# A minibinder for a haloacid dehalogenase superfamily enzyme

The target is a haloacid dehalogenase superfamily enzyme, subfamily IA, possibly one domain of it.

Target sequence: MRYDALVFDNDGVLTTPTELTVLERAMATAFERVGVAEPPAAHVETLIGPTVDGLQSVARTHQVDPHDLWAAREEAAIDAQLEAIRAGEKRLYDDVSTITDLSVPRAIVSNNQHETIGNIVEHFELDGFDPWIGREPTLEGIRRKKPRPYYIEQAVEALDASNPLYVGDSHKDITAAHAAGIDAAFVRRPHREGYQLETDPTHELSSLDRLASLVSSE

Starting binder, an 88-residue minibinder and our first parent: RPEYLTRKQLKEEAKRFFEEFSDDDDMLEQFLEVLDSEIDSDDDSQIDFATLRRIIRKLAEKVNDEDAEMVEQFFQVVKKNYKFYVSF

Every structure and outcome here is computed: a model's score for the predicted interface, not a laboratory assay, sets each verdict.

## R53Y, K79N and Y85E

Three substitutions arrive together on the binder. R53, on helix 3, packs on target E45 and forms a salt bridge with it. K79, on helix 4, pairs with target E24. Y85, in the C-terminal loop, lies against target P17, T18 and E19.

This round is predicted to be strongly deleterious, so the parent stays. The model no longer places the binder reliably, leaving no new contacts to read. One inference is electrostatic: the trio removes two positive charges and adds a negative one beside an acidic stretch of target. Which substitution matters most, we can't tell.

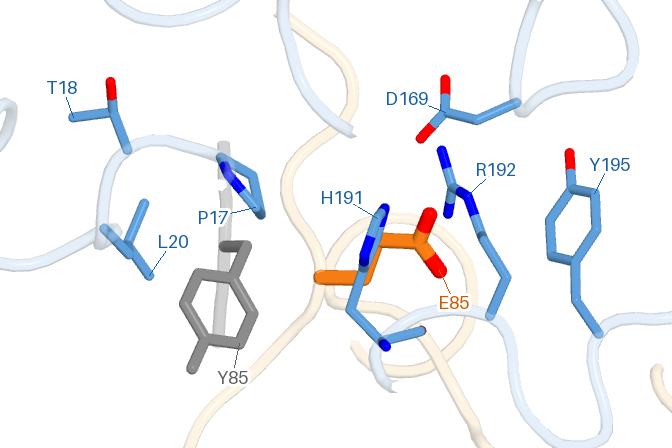
Close-up of Y85E laid onto the earlier design's pose, with the old side chain gray, the new one orange and target residues including P17, T18 and H191 blue. Here and below, any dashes link polar atoms that lie close in one sampled model; the description keeps to bonds found in a majority of the models.

## R1S, Y4M and F88D

Now to both ends of the binder chain. R1 makes a salt bridge with target E19, and Y4 only grazes P190. F88, the last residue, packs on D11, L23, N111 and N112, while its backbone hydrogen-bonds to K172.

Predicted binding is essentially unchanged, and the parent is kept. S1 loses its hold on the target, M4 now packs on H191, and D88 makes only slight contact with N111, N112 and K172. The contacts don't explain why so much loss costs so little.

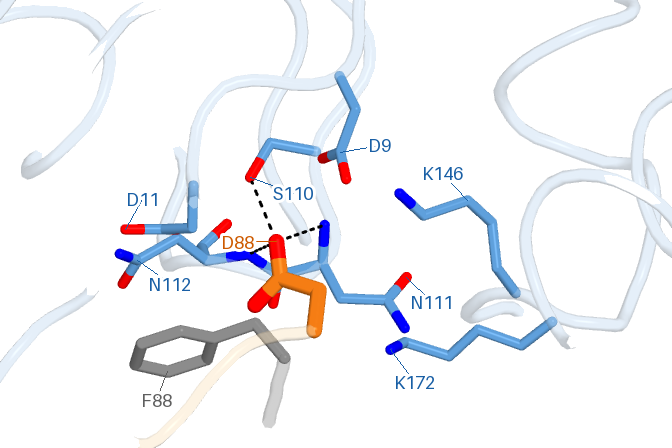
Close-up of F88D, with target residues including D11, N111, N112 and K172.

## S45Q, Q46W and F88T

S45 and Q46 sit in the loop before helix 3. S45 lightly touches target G194, and Q46 packs on H191. F88 holds the same tail position as before.

By the model, this variant is far less likely to bind, and the parent stays. Yet Q45 gains packing and a hydrogen bond to the backbone of G194, while W46 packs on P190 and H191 and pairs backbone to backbone with E193. T88 keeps only backbone hydrogen bonds, to N111 and K172. The smaller side chain's lost packing may contribute, but the three changes aren't separated.

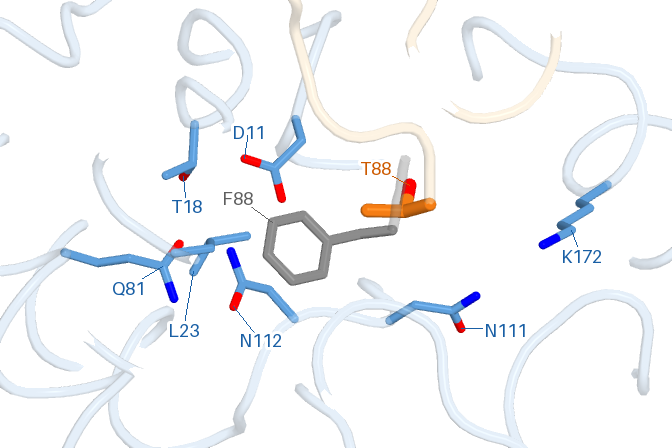
Close-up of F88T, with target residues including D11, L23, N111, N112 and K172.

## Y85V

Here is a single substitution, so any effect belongs to it. In the parent, Y85 packs on target P17, T18 and E19.

The change is predicted to be damaging, and Y85 remains. The pose shifts: V85 now packs on H191, and neighboring F84 and V86 lose their backbone hydrogen bonds to L20 and T18. F88 meanwhile gains packing on M27, I48 and R73. A plausible reading is that the smaller valine doesn't hold the tail in place in this parent. Keep that qualifier in mind.

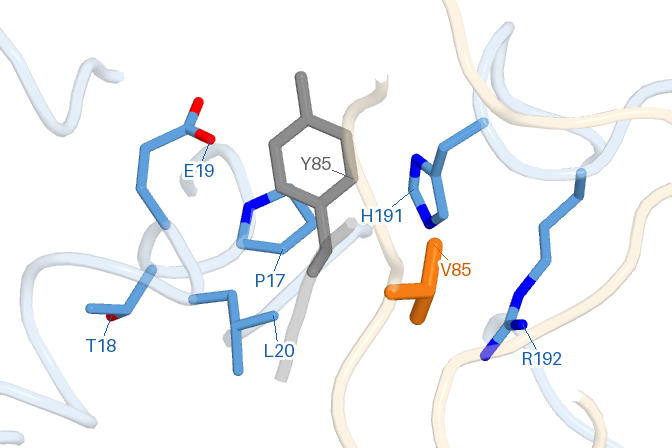
Close-up of Y85V, with target residues including P17, T18, E19 and H191.

## D44L, R53Y and K79H

D44, in the loop before helix 3, has no steady target contact. R53 still pairs with target E45, and K79 with E24.

The combination is expected to hurt badly, and the parent stands. Again the model gives no dependable placement, so the new side chains can't be assigned contacts. Losing positive charge opposite two glutamates is a reasonable suspect, since histidine is a weaker partner than lysine at neutral pH. The blame remains shared.

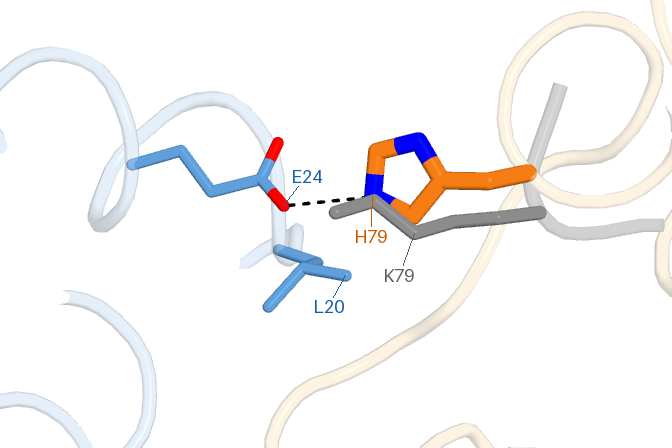
Close-up of K79H, with target residues L20 and E24.

## R1Y, F49N and F88E

R1 bridges to target E19. F49, on helix 3, packs on L20 and E45. F88 packs on D11, L23 and the two asparagines, N111 and N112.

Predicted binding is sharply reduced, and none of the three is carried forward. The variant has no reliable pose. Two aromatic side chains give way to polar or charged ones, so lost hydrophobic packing is a likely factor, though no single substitution can be singled out.

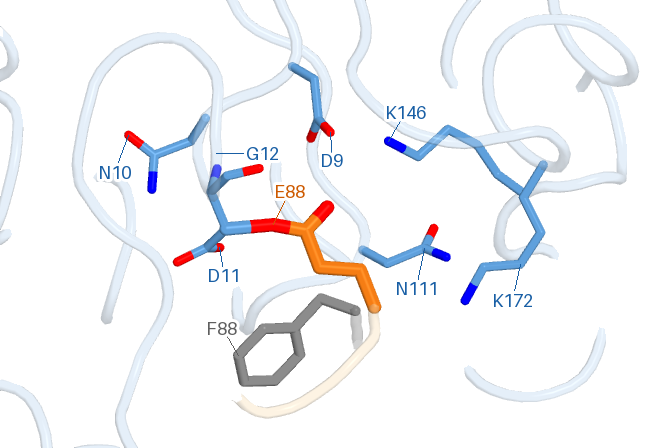
Close-up of F88E, with target residues including D11, N111 and K172.

## R1Q, Y4W and K79E

R1 and K79 both form salt bridges in the parent, with target E19 and E24 respectively. Y4 barely meets P190.

This round is predicted to be deleterious, and the parent is retained. Q1 has no steady contact, while W4 packs on E19. E79 packs on L20 but sits near E24, like charge beside like charge. That repulsion may outweigh the new packing, although the loss of R1 could also count.

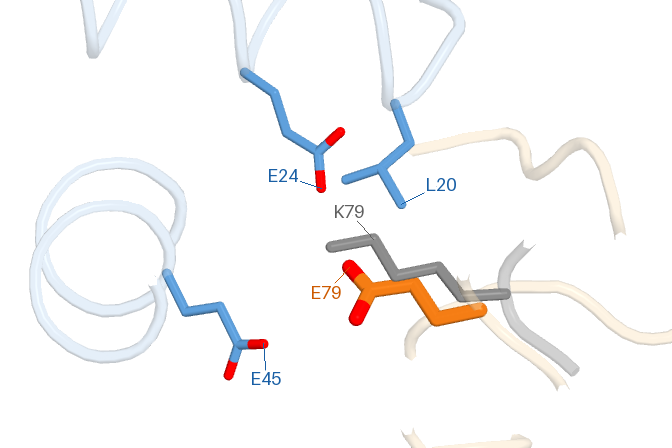
Close-up of K79E, with target residues L20, E24 and E45.

## D40L

This is another lone substitution. D40, in the loop before helix 3, just brushes target Q196.

It is predicted to be neutral, and D40 stays in the parent. L40 brushes Q196 in the same way. With so little contact on either side of the change, a small effect makes sense.

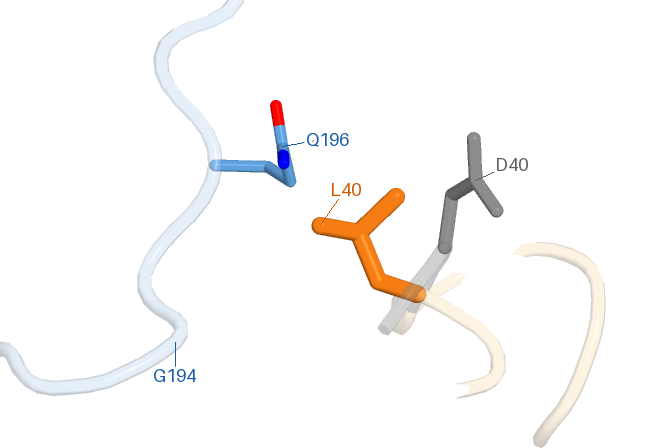
Close-up of D40L, with the old binder laid onto the new pose and target residues G194 and Q196.

## P2K, K83R and F84I

P2, near the start of the chain, has no steady target contact. K83, in the loop after helix 4, is barely in touch with E19. Its neighbor F84 packs on L20 and pairs with it backbone to backbone.

The trio is predicted to be beneficial, so all three substitutions enter the new parent. R83 forms a salt bridge with E19, and I84 still packs on L20 but loses the backbone pairing. K2 remains out of contact. The new charge pair is an appealing explanation, though the trio was never split.

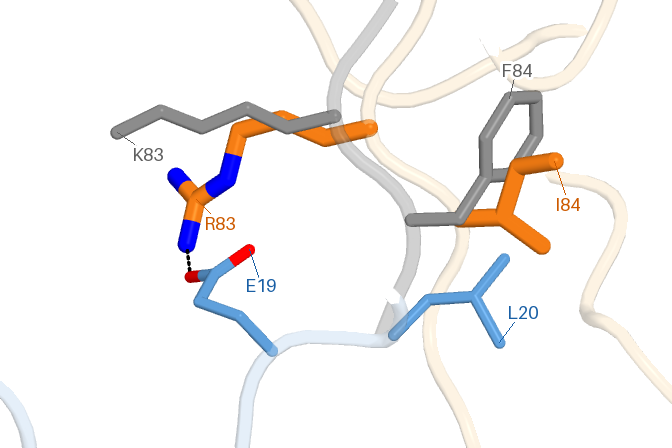
Close-up of F84I and K83R, with target residues E19 and L20.

## E72L, F75Y and Y85L

On helix 4, E72 sits close to target E45, like charge to like, and F75 packs on E45. In this parent, Y85 packs on P17, H191 and R192 and hydrogen-bonds to D169.

The set is predicted to be tolerated, with no real gain, and the parent stays. L72 has no steady contact. Y75 keeps the packing on E45 and adds a hydrogen bond. L85 keeps Y85's packing but drops the bond to D169. Retained packing may be why the swap costs little.

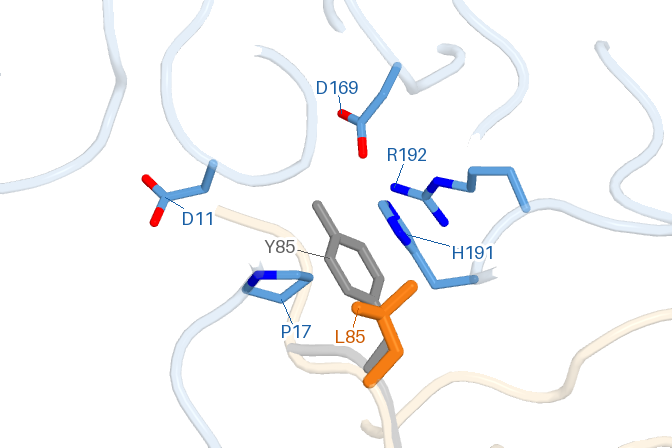
Close-up of Y85L, with target residues including P17, D169, H191 and R192.

## F49Y, F75M and Y85D

F49 now packs on target L20, E45 and I48. F75 rests on E45, and Y85 keeps the contacts just described.

By the model, this variant is less likely to bind, and the parent is unchanged. Y49 and M75 hold the same neighbors as the residues they replace. D85 makes a salt bridge with R192 but gives up its packing on P17 and H191. That lost packing is a possible reason, and the new charge pair evidently doesn't rescue the set.

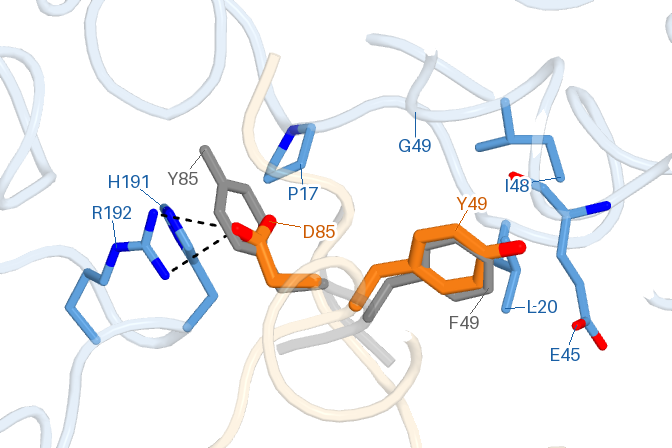
Close-up of Y85D and F49Y, with target residues including P17, L20, E45, I48 and R192.

## F75I, Q76L and V86A

F75 packs on target E45, and its helix 4 neighbor Q76 hydrogen-bonds to the same residue. V86, in the tail, packs on L20 and L23.

Predicted binding holds level, and the parent is kept. I75 and L76 lose steady contact. A86 still packs on L23 and gains a backbone pairing with T18. Elsewhere, binder Y4 picks up E19 and R53 bonds to the backbone of E45. These gains may offset the losses.

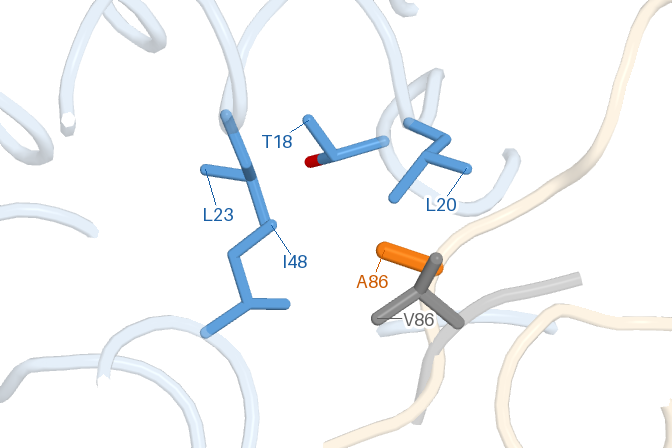
Close-up of V86A, with target residues T18, L20, L23 and I48.

## Y4M

One substitution again, in the N-terminal loop, where Y4 packs on target H191 in the current parent.

It is predicted to be advantageous, and M4 joins the parent. M4 itself has no steady target contact. Around it, I84 regains its backbone pairing with L20, while R53 stops packing on E45 and Y85 loses its bond to D169. The contacts give no clear reason for the gain.

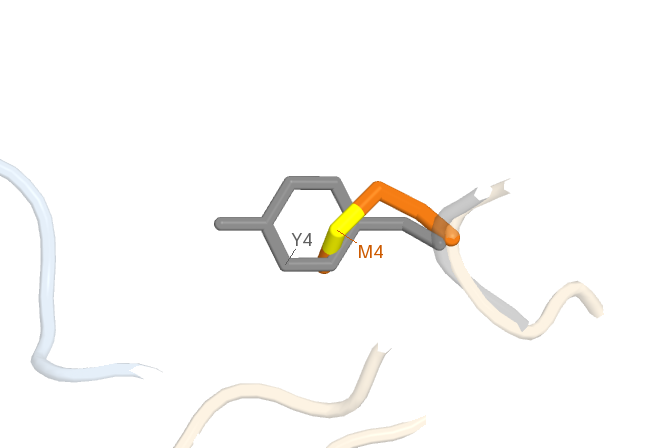
Close-up of Y4M, with the old binder laid onto the new pose and no target residue near enough to be drawn.

## D42N, R53Y and Y85V

Two of these substitutions are familiar from earlier rounds. D42, in the loop before helix 3, has no steady contact. R53 now hydrogen-bonds to the backbone of target G49, and Y85 packs on P17, E19 and H191.

The trio is expected to help, and all three become part of the parent. Y53 packs on E45 and hydrogen-bonds to T46. V85 packs on P17, T18 and E19, and N42 lightly touches G194 and Q196. Nearby, D40 and D43 gain contacts with Q196 and Y195. Here the small valine stays against the P17 to E19 stretch, which may be why it suits this parent better than the first.

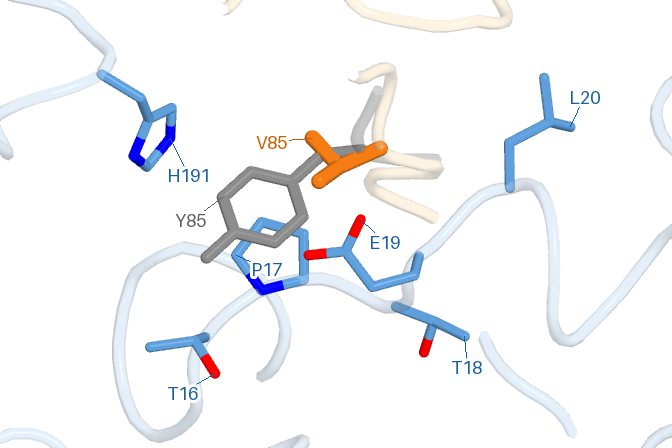
Close-up of Y85V, with target residues including P17, T18, E19 and H191.

## R54N

R54 is on helix 3, beside Y53, but has no steady target contact.

The model sees no meaningful change, and R54 stays. N54 also makes no steady contact, which fits the flat result. F88 does lose its backbone hydrogen bond to K172, without a visible penalty.

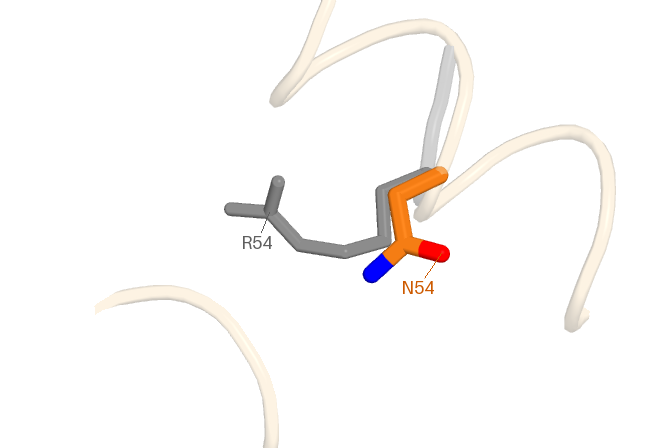
Close-up of R54N, with no target residue near enough to be drawn.

## R7M, E20K and A50E

R7 and E20 lie on helix 1 and A50 on helix 3. None has a steady target contact.

Together they are predicted to be neutral, so the parent carries on as it was. The replacements stay out of contact too, a simple reason for the small effect. D43 loses its contacts with Y195 and Q196, while S45 gains a hydrogen bond to the backbone of G194.

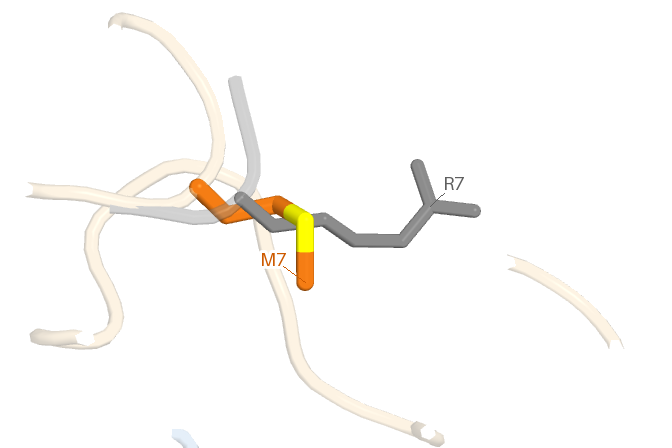
Close-up of R7M, with no target residue near enough to be drawn.

## S45Q, Q46L and F75M

S45 packs on target R192 and Y195. Q46 packs on H191 and pairs with it backbone to backbone. F75 packs on E45.

Predicted binding is about the same, and the parent stays. Q45 packs on G194 and Y195. L46 packs on H191 and E193, with its backbone pairing moved to E193, and M75 still packs on E45. Contacts are exchanged more than lost, which may explain the level result.

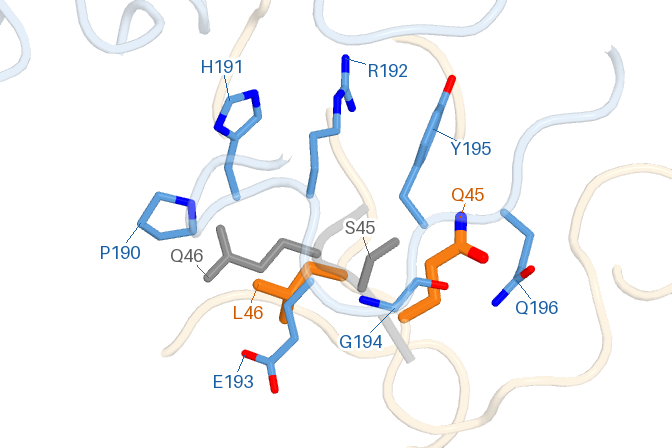
Close-up of S45Q and Q46L, with target residues including H191, E193, G194 and Y195.

## The final design

The best design is the parent formed with D42N, R53Y and Y85V, which also carries P2K, K83R, F84I and Y4M. By the model, it is far more likely to bind than the starting binder.

Final sequence: RKEMLTRKQLKEEAKRFFEEFSDDDDMLEQFLEVLDSEIDSNDDSQIDFATLYRIIRKLAEKVNDEDAEMVEQFFQVVKKNYRIVVSF

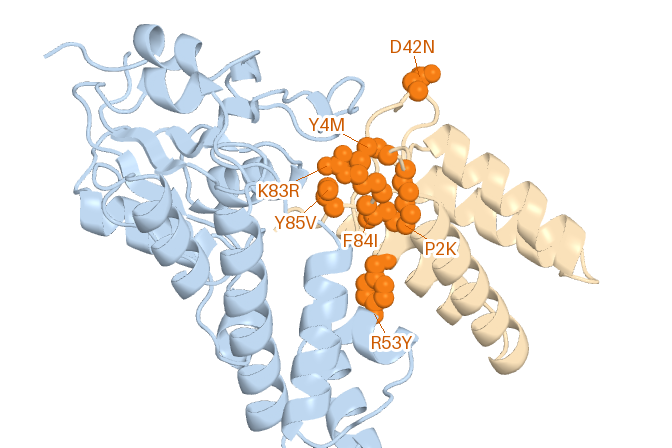
The whole final complex, with the target pale blue, the binder pale orange and the side chains that differ from the start shown as orange spheres.

## What this target wants from a binder

The predictions favor positive charge facing the target's glutamates. In the final design, K79 bridges to E24 and E45, and R83 to E19. Every replacement of K79 falls in a losing round, though never alone. R1 looks less essential, since one round without its charge holds level.

At the target's L20, L23 and I48, the predictions favor hydrophobic side chains: F49, I84 and V86 cover them. Asparagine at F49 appears in a badly losing set, whereas alanine at V86 is tolerated in company.

Position 85 depends on context. Valine hurts alone in the first parent but belongs to a later winning trio, where it packs on P17, T18 and E19. Acidic residues there appear only in losing rounds, so they are best avoided, with the caution that other changes came with them.

Position 53 is similar: tyrosine sits in two losing sets with K79 changed, and in a winning one with K79 intact. F75 accepts several replacements. F88 fills a site beside D11, L23, Q81, N111 and N112, and keeping it is the cautious choice: threonine and glutamate fall in badly losing sets, but aspartate in a neutral one.

In the loop before helix 3, Q46 packs on H191 and D48 bridges to R192; leucine at 46 is tolerated in company. Positions away from the target, such as R54, offer little predicted gain, though Y4M shows that a helpful substitution needn't touch the target itself.